# Mutating a minibinder against a TNase-like protein

The surface this binder covers is built around one face of a helix, where exposed isoleucines lie among lysines and glutamates. A phenylalanine sits just past the end of the helix, and neighboring strands offer a mostly polar ledge. The target is a TNase-like domain-containing protein from a viral metagenome, possibly one domain of a longer chain, and the binder is a helical miniprotein of 76 residues.

Target sequence: MGNICITGICSTVCQPKWSKYDNKTEELSFKGQKLKCKVVSVYDGDTMRVVFPLNGKMYKWNCRLLGIDTPELRTKNKREKELAIMAKENLIKLVFNKIIHIHCGGWDKYGRLLVTPITKEEGNICGWLVKHKYAKSYDGGKKSSWKK

Starting binder sequence: LEPFFREVERLVRRIEAAAGDPAAQRRYARQIVAAIRRNASRLSESGRVFKTMVEQAPEHGYDHLPLMFERFREQQ

Backbone model:
């Protein structure tokens, strides 16, 4: 008779010892993991959403392609906008609605999972986009110019 | 395919005119998707890509659909 159901989870002893935890508690991380996922949304050439499970439950994850930069969709420059659409079109062709692998990094400052998508035919998708000039390598420094 | 491209162009223009009315924009977007499905056997991969962009537009915004349509038409 000692069960308490607070959030739809019934437990007799499941309250953690809160005093054991502080700001040194580790963050949730998938860094270094290779995960199978389905790509369910492509926002632009370097931003997508995927689904994969955590603890047996399927979740949607906001992802950013690691180590590359693509042209901005919201630019006023017509040429840069056209290049941004081309990058988005190609990422859709390569991964959208497909089951692929992602090599996970950390989280970026916006809370997106940094990923390298891998497909059987193209291999490293970040490398593919750079090779075909839809993206530029990006190391966290100054953003590349798309004016050419 | 000219009647198809005319129908889709008309619907894209209606989406533009319906700025501020997301329900109307979604209805027109669904009509574009339906038109693409009816013509799928006559369209290249660019049709599938454009259909995807239209399907995602309620979440991503409609601002770029005219340029995306122009590119789709050029690739046919």
């Amino acid at each position: 008779m000692g069960n308490i159901c607070i959030t739809g989870i019934c437990s007799t002893v499941c309250q953690p010892k809160w005093s054991k935890y502080d700001n040194k508690t580790e963050e949730l991380s998938f860094k270094g993991q290779k995960l199978k996922c389905k790509v369910v949304s492509v926002y632009d050439g370097d931003t997508m959403r995927v689904v994969f499970p955590l603890n047996g439950k399927m979740y949607k994850w906001n992802c950013r392609l690691l180590g590359i930069d693509t042209p901005e969709l919201r630019t006023k420059n017509k040429r840069e906008k056209e290049l941004a659409i081309m990058a988005k079109e190609n990422l859709i062709k390569l991964v959208f609605n497909k089951i692929i692998h992602i090599h996970c990094g950390g989280w970026d400052k916006y809370g997106r999972l940094l990923v390298t998508p891998i497909t059987k035919e193209e291999g490293n998708i970040c490398g593919w986009l750079v090779k075909h000039k839809y993206a530029k390598s990006y190391d966290g420094g100054k953003k590349s110019s798309w004016k050419k | 395919l000219e009647p198809f491209f005319r129908e889709v162009e008309r619907l894209v223009r209606r989406i533009e005119a319906a700025a501020g009315d997301p329900a109307a924009q979604r209805r027109y977007a669904r009509q574009i998707v339906a038109a693409i499905r009816r013509n799928a056997s006559r369209l290249s991969e660019s049709g599938r890509v454009f259909k995807t962009m239209v399907e995602q537009a309620p979440e991503h915004g409609y601002d770029h659909l005219p340029l995306m349509f122009e590119r789709f038409r050029e690739q046919q």

All structures and effects described here are computed predictions, not measurements.

In the starting model, the binder's third helix lies against target Ile92 and Phe96 and reaches the strand residues Ser41, Val42, Tyr43 and Arg49. Its fourth helix covers the target from Lys81 to Glu89, around Ile85. Each variant is made from the best design so far and compared with it.

## Met53→Ile

Met53→Ile is predicted to be neutral, and methionine stays. The binder's methionine lies across target Lys88, Glu89 and Ile92, whereas the shorter isoleucine reaches only Ile92. Elsewhere, binder Leu67 loses touch with target Glu82, and binder Arg71 with target Met86. These contacts appear to be dispensable.

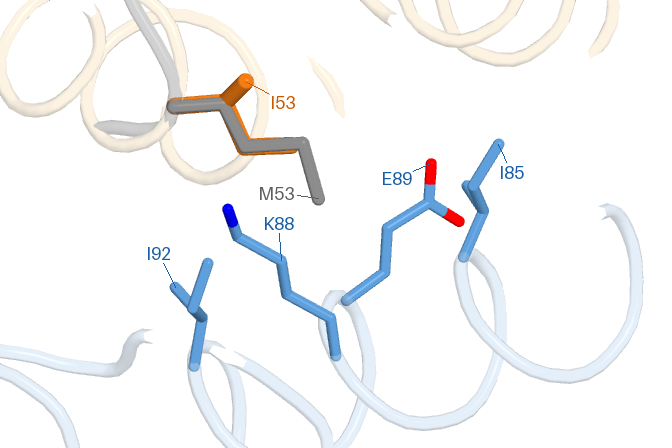
Met53→Ile beside target Ile85, Lys88, Glu89 and Ile92, with the old side chain gray, the new one orange and target residues blue. These views use one predicted model apiece and draw its polar contacts as dashes; the text goes by what most predictions agree on, which may be fewer bonds.

## Thr52→Leu

Thr52→Leu is strongly disfavored by the calculation. The binder's threonine rests against target Ile92 and Phe96, and with leucine the complex has no reliable placement. A hydrophobic residue should suit such neighbors, so the likely problem is shape: leucine branches farther from the backbone and needs more room.

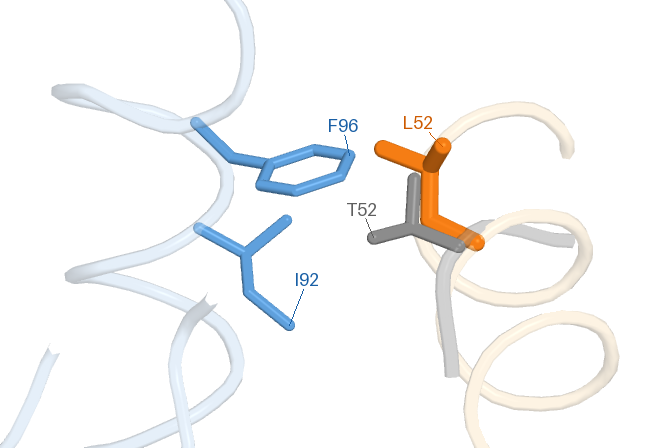
Thr52→Leu with target Ile92 and Phe96.

## Arg71→Thr

With Arg71→Thr, predicted binding is much weaker. The binder's arginine lies along target Ile85, Met86 and Glu89 and forms a salt bridge with that glutamate. The variant cannot be positioned with confidence, plausibly because threonine supplies neither the long aliphatic stem nor the charge at its tip.

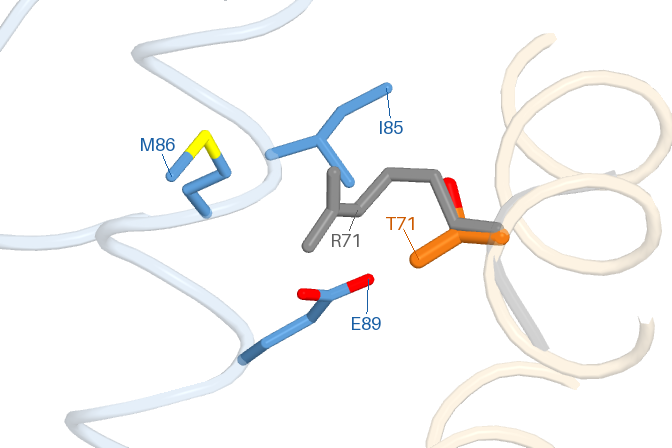
Arg71→Thr, overlaid on the earlier design's pose, with target Ile85, Met86 and Glu89.

## Val49→Ala

Val49→Ala is predicted to be highly deleterious. Binder Val49 nestles among target Glu89, Ile92 and Lys93, whose side chains all offer nonpolar carbon to pack against. Alanine yields no dependable model of the complex, and I suspect that trimming the two methyl groups leaves an important space unfilled.

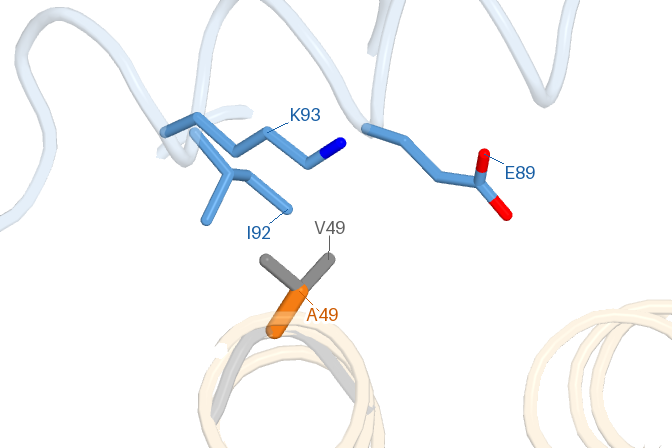
Val49→Ala, overlaid on the earlier design's pose, with target Glu89, Ile92 and Lys93.

## Thr52→Val

Thr52→Val is predicted to be beneficial, and this variant becomes the best design so far. Valine touches the same target residues as threonine, Ile92 and Phe96. It has nearly the same shape, with a methyl in place of the hydroxyl. The gain probably comes from removing a polar group from a greasy contact without adding the bulk of leucine.

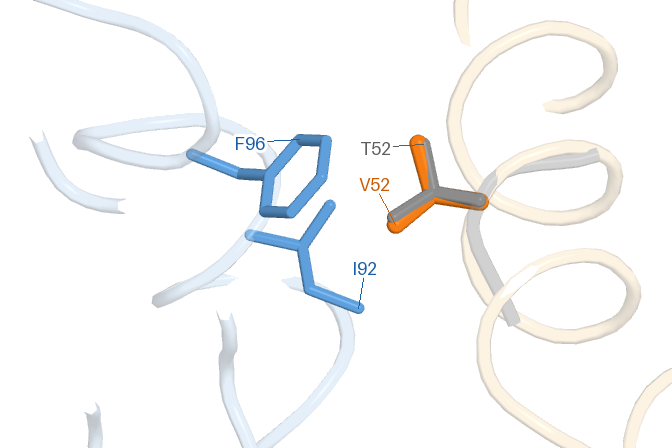
Thr52→Val with target Ile92 and Phe96.

## Leu67→Phe/Arg71→Lys

For Leu67→Phe/Arg71→Lys, predicted binding is far weaker. In the best design so far, binder Leu67 contacts target Lys81 and Ile85, while binder Arg71 covers target Ile85 and Met86 and pairs with Glu89. The double mutant has no trustworthy binding mode. The ring could crowd Ile85, or lysine could be a poor substitute for arginine, but this variant cannot separate the two.

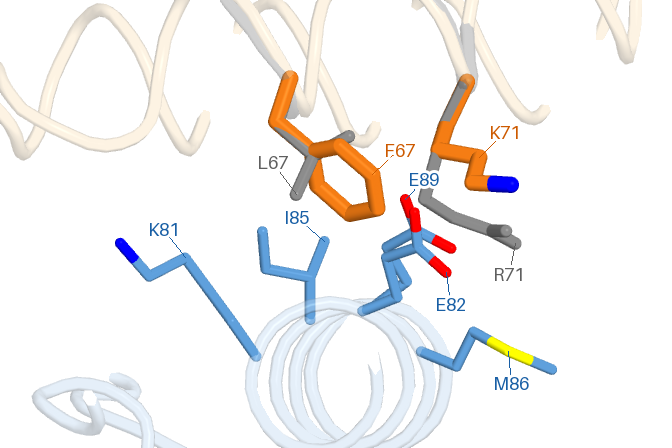
Leu67→Phe/Arg71→Lys, overlaid on the earlier design's pose, with target Lys81, Glu82, Ile85, Met86 and Glu89.

## Glu59→Asp

The effect of Glu59→Asp is predicted to be neutral, so glutamate is retained. Binder Glu59 forms a salt bridge with target Arg49, and aspartate, one methylene shorter, only grazes it. The close pairing seems to add little, as is common for exposed salt bridges, although keeping a negative charge nearby may still matter.

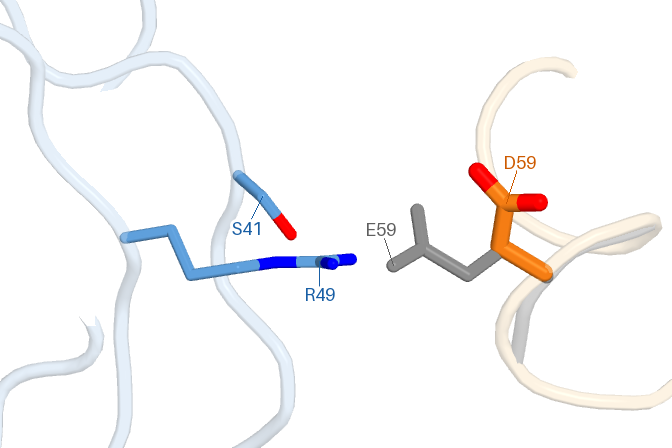
Glu59→Asp with target Ser41 and Arg49.

## Met53→Gln/Glu74→Arg

The calculation favors Met53→Gln/Glu74→Arg, and both mutations are carried forward. Binder Gln53 still packs against target Lys88 and Ile92, gives up methionine's contact with Glu89, and adds a hydrogen bond to Lys88. At binder position 74, neither glutamate nor arginine makes a persistent target contact in these models, though the charge reversal could suit the acidic target residues beside the fourth helix. Either mutation, or both, may account for the gain.

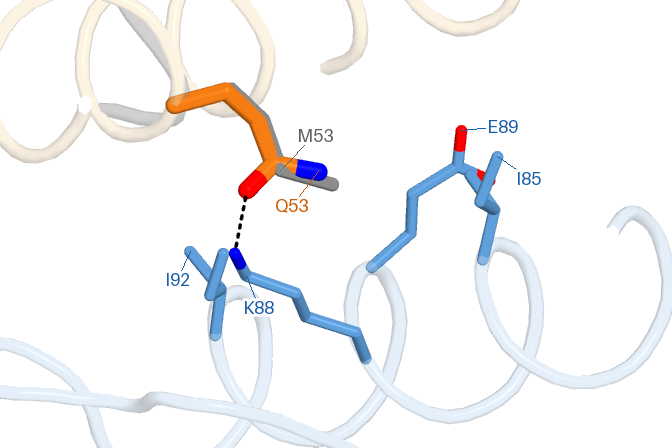
Met53→Gln with target Ile85, Lys88, Glu89 and Ile92.

## Val52→Lys

Val52→Lys is predicted to be severely deleterious. It replaces the binder's compact contact on target Ile92 and Phe96 with a long, charged side chain, and the binder no longer settles into a definite position. Together with the leucine and valine results, this suggests a site that prefers something small and nonpolar.

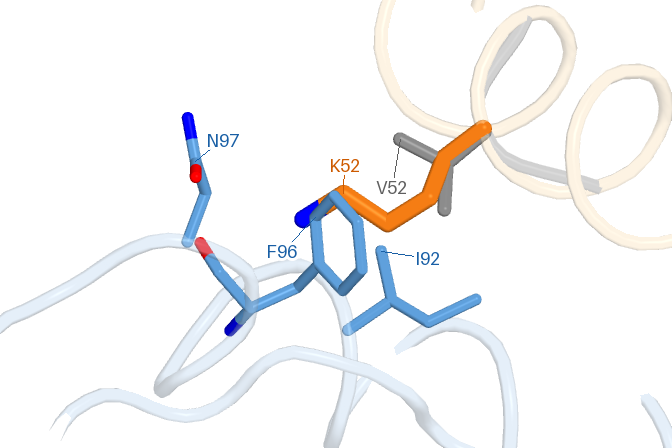
Val52→Lys, overlaid on the earlier design's pose, with target Ile92, Phe96 and Asn97.

## Arg71→Tyr

The calculation strongly disfavors Arg71→Tyr. In the best design so far, binder Arg71 now forms salt bridges with both Glu82 and Glu89 of the target while lying over Ile85 and Met86. With tyrosine, the arrangement of the complex is uncertain. Its ring might cover the hydrophobic residues, but it has no positive charge to offer the flanking glutamates.

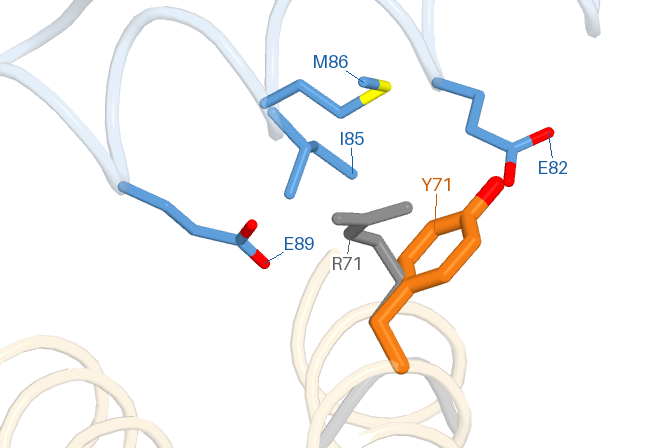
Arg71→Tyr, overlaid on the earlier design's pose, with target Glu82, Ile85, Met86 and Glu89.

## Arg71→Lys

Arg71→Lys, this time alone, makes predicted binding much weaker. Lysine keeps the positive charge, yet no convincing complex emerges. Arginine's longer reach and broad guanidinium group may be what allow it to span target Glu82 and Glu89 while covering Ile85 and Met86. This mutation could have been enough to explain the earlier double mutant, which leaves phenylalanine at binder position 67 unjudged.

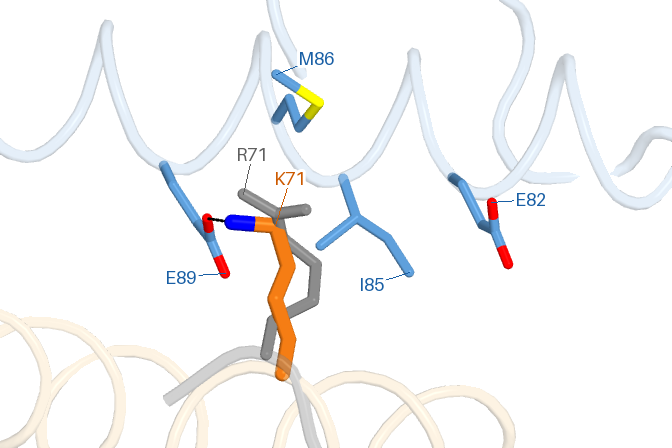
Arg71→Lys with target Glu82, Ile85, Met86 and Glu89.

## Gln56→Tyr

Predicted binding is far weaker with Gln56→Tyr. Binder Gln56 hydrogen bonds to the backbone of target Val42, an interaction that depends on precise distance and direction because a strand's backbone has little freedom to adjust. The tyrosine variant finds no clear placement, presumably because its bulky ring cannot put a polar group where the amide sits.

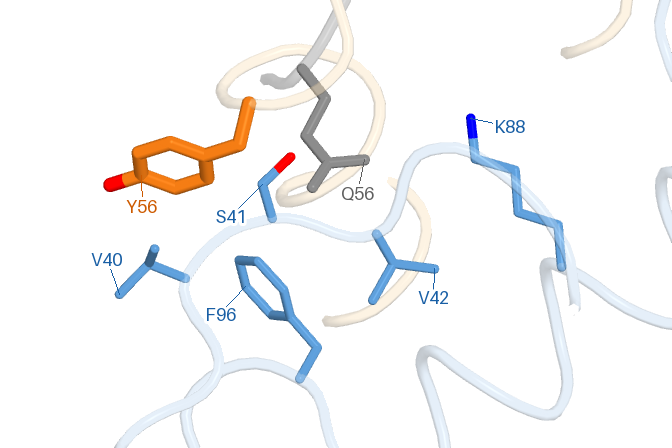
Gln56→Tyr, overlaid on the earlier design's pose, with target Val40, Ser41, Val42, Lys88 and Phe96.

## Leu67→Glu

Leu67→Glu is heavily disfavored by the calculation. The binder's leucine packs against target Lys81 and Ile85. Glutamate forms a salt bridge with Lys81 but loses that packing. The new ion pair apparently cannot make up for the hydrophobic cover removed from Ile85, and the carboxylate may also be unwelcome near target Glu82.

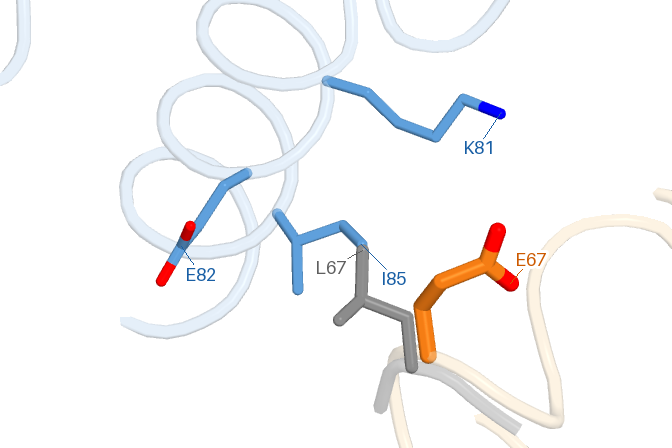
Leu67→Glu with target Lys81, Glu82 and Ile85.

## His64→Asp

With His64→Asp, predicted binding is stronger, and the variant takes over as the best design so far. The binder's histidine touches target Leu73 and Lys81. Aspartate lets go of Leu73, stays against Lys81 and adds a salt bridge to it. The contrast with Leu67→Glu is instructive: both acids pair with the same lysine, but this one leaves Leu67 in place on target Ile85, which may be why the trade pays off.

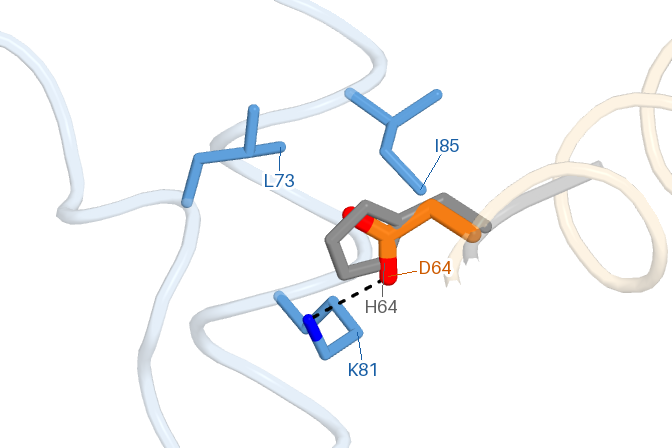
His64→Asp with target Leu73, Lys81 and Ile85.

## Val49→Leu/Val52→Phe

Val49→Leu/Val52→Phe is predicted to be strongly deleterious. Binder Leu49 keeps target Ile92 and Lys93 but loses Glu89, Phe52 still meets target Ile92 and Phe96, and binder Gln56 gains a contact with Phe96. These modest changes do not explain so large an effect. The bigger side chains may disturb how the helix sits, in line with Thr52→Leu, but neither mutation can be singled out.

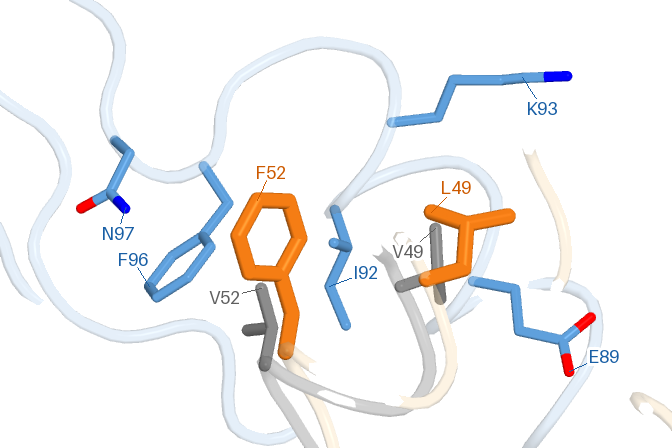
Val49→Leu/Val52→Phe with target Glu89, Ile92, Lys93, Phe96 and Asn97.

## Gln56→Glu

Gln56→Glu leads to much weaker predicted binding. The hydrogen bond to the backbone of target Val42 disappears, and glutamate only brushes target Val40, Ser41, Val42, Lys88 and Phe96. Binder His60 also loses its hydrogen bond to target Ser41. Glutamate has glutamine's shape but cannot donate a hydrogen bond when charged, so the site probably needs the amide itself, which may in turn steady the neighboring histidine.

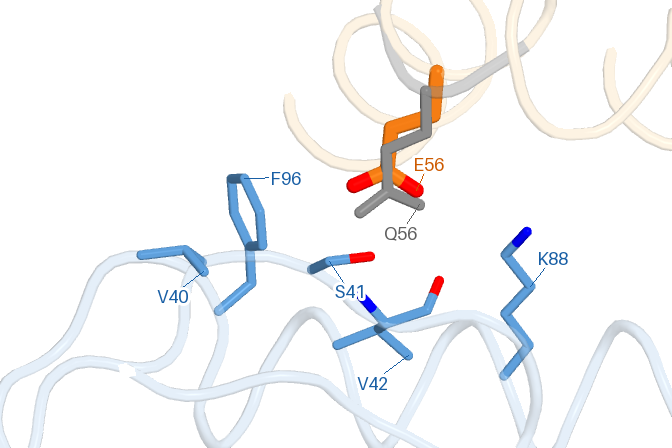
Gln56→Glu with target Val40, Ser41, Val42, Lys88 and Phe96.

## Leu67→Val

Leu67→Val is disfavored by the calculation, though less severely than glutamate at this position. Valine keeps the binder's contact with target Ile85 but no longer reaches Lys81. Hydrophobic character seems to preserve part of leucine's contribution, with the extra length needed to cover both residues. Valine's lower helix propensity may also count against it.

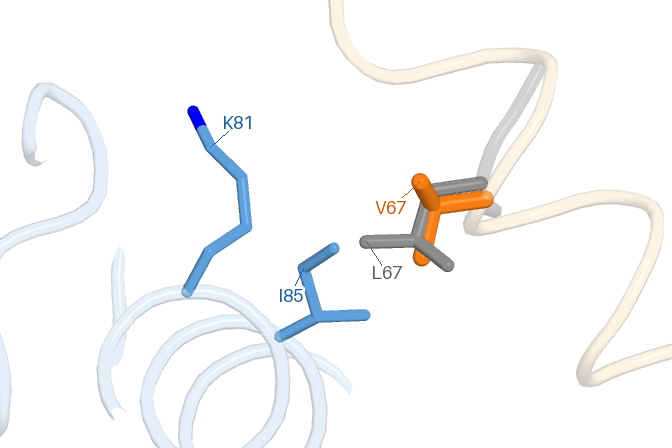
Leu67→Val with target Lys81 and Ile85.

## Arg74→Val

Arg74→Val is predicted to be deleterious. Although binder Arg74 had no stable partner when introduced, it forms a salt bridge with target Glu82 in the best design so far. Valine makes no lasting contact with the target. This supports a useful role for the arginine, without settling how much of the earlier paired gain belongs to Gln53.

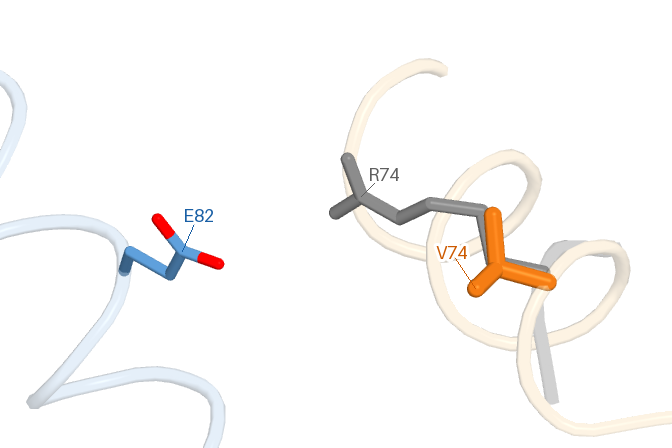
Arg74→Val with target Glu82.

## The final design

The best design overall carries Thr52→Val/Met53→Gln/His64→Asp/Glu74→Arg. Its predicted binding is much stronger than that of the starting design, and its interface is modelled with confidence.

Final binder sequence: LEPFFREVERLVRRIEAAAGDPAAQRRYARQIVAAIRRNASRLSESGRVFKVQVEQAPEHGYDDLPLMFERFRRQQ

In this model, binder Gln53 packs against target Ile92 but no longer shows its hydrogen bond to Lys88, so I would put little weight on that bond.

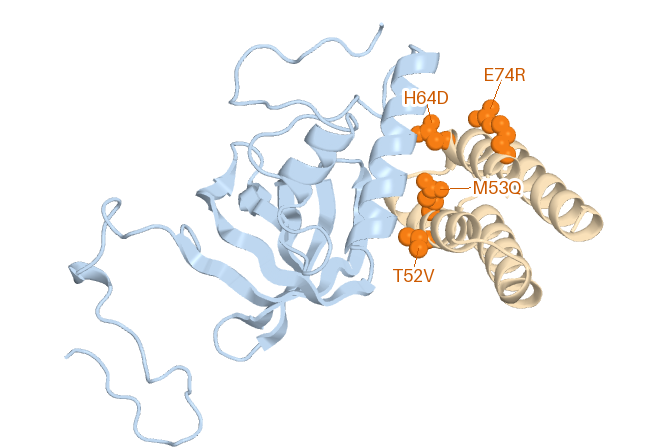
The whole final complex, with the target pale blue, the binder pale orange and the side chains that differ from the start as orange spheres.

## What this target wants from a binder

The predictions favor closely fitted hydrophobic residues along the target helix. Valines at binder positions 49 and 52 suit the patch around target Ile92 and Phe96, and leucine at binder position 67 covers target Lys81 and Ile85. Shrinking 49 or 67, lengthening 52, or placing a charge at 52 or 67 is disfavored.

Two polar binder residues tolerate none of the replacements tried. Gln56 supplies an amide to the backbone of target Val42, and Arg71 spans target Glu82 and Glu89, where even lysine falls short in the calculation. Binder positions 53 and 59 appear more forgiving.

Around this core, the predictions favor complementary charges, with binder Asp64 facing target Lys81 and binder Arg74 facing target Glu82. Such pairs appear to help when they leave the central packing intact, so avoid giving up the cover on target Ile85 to gain a salt bridge.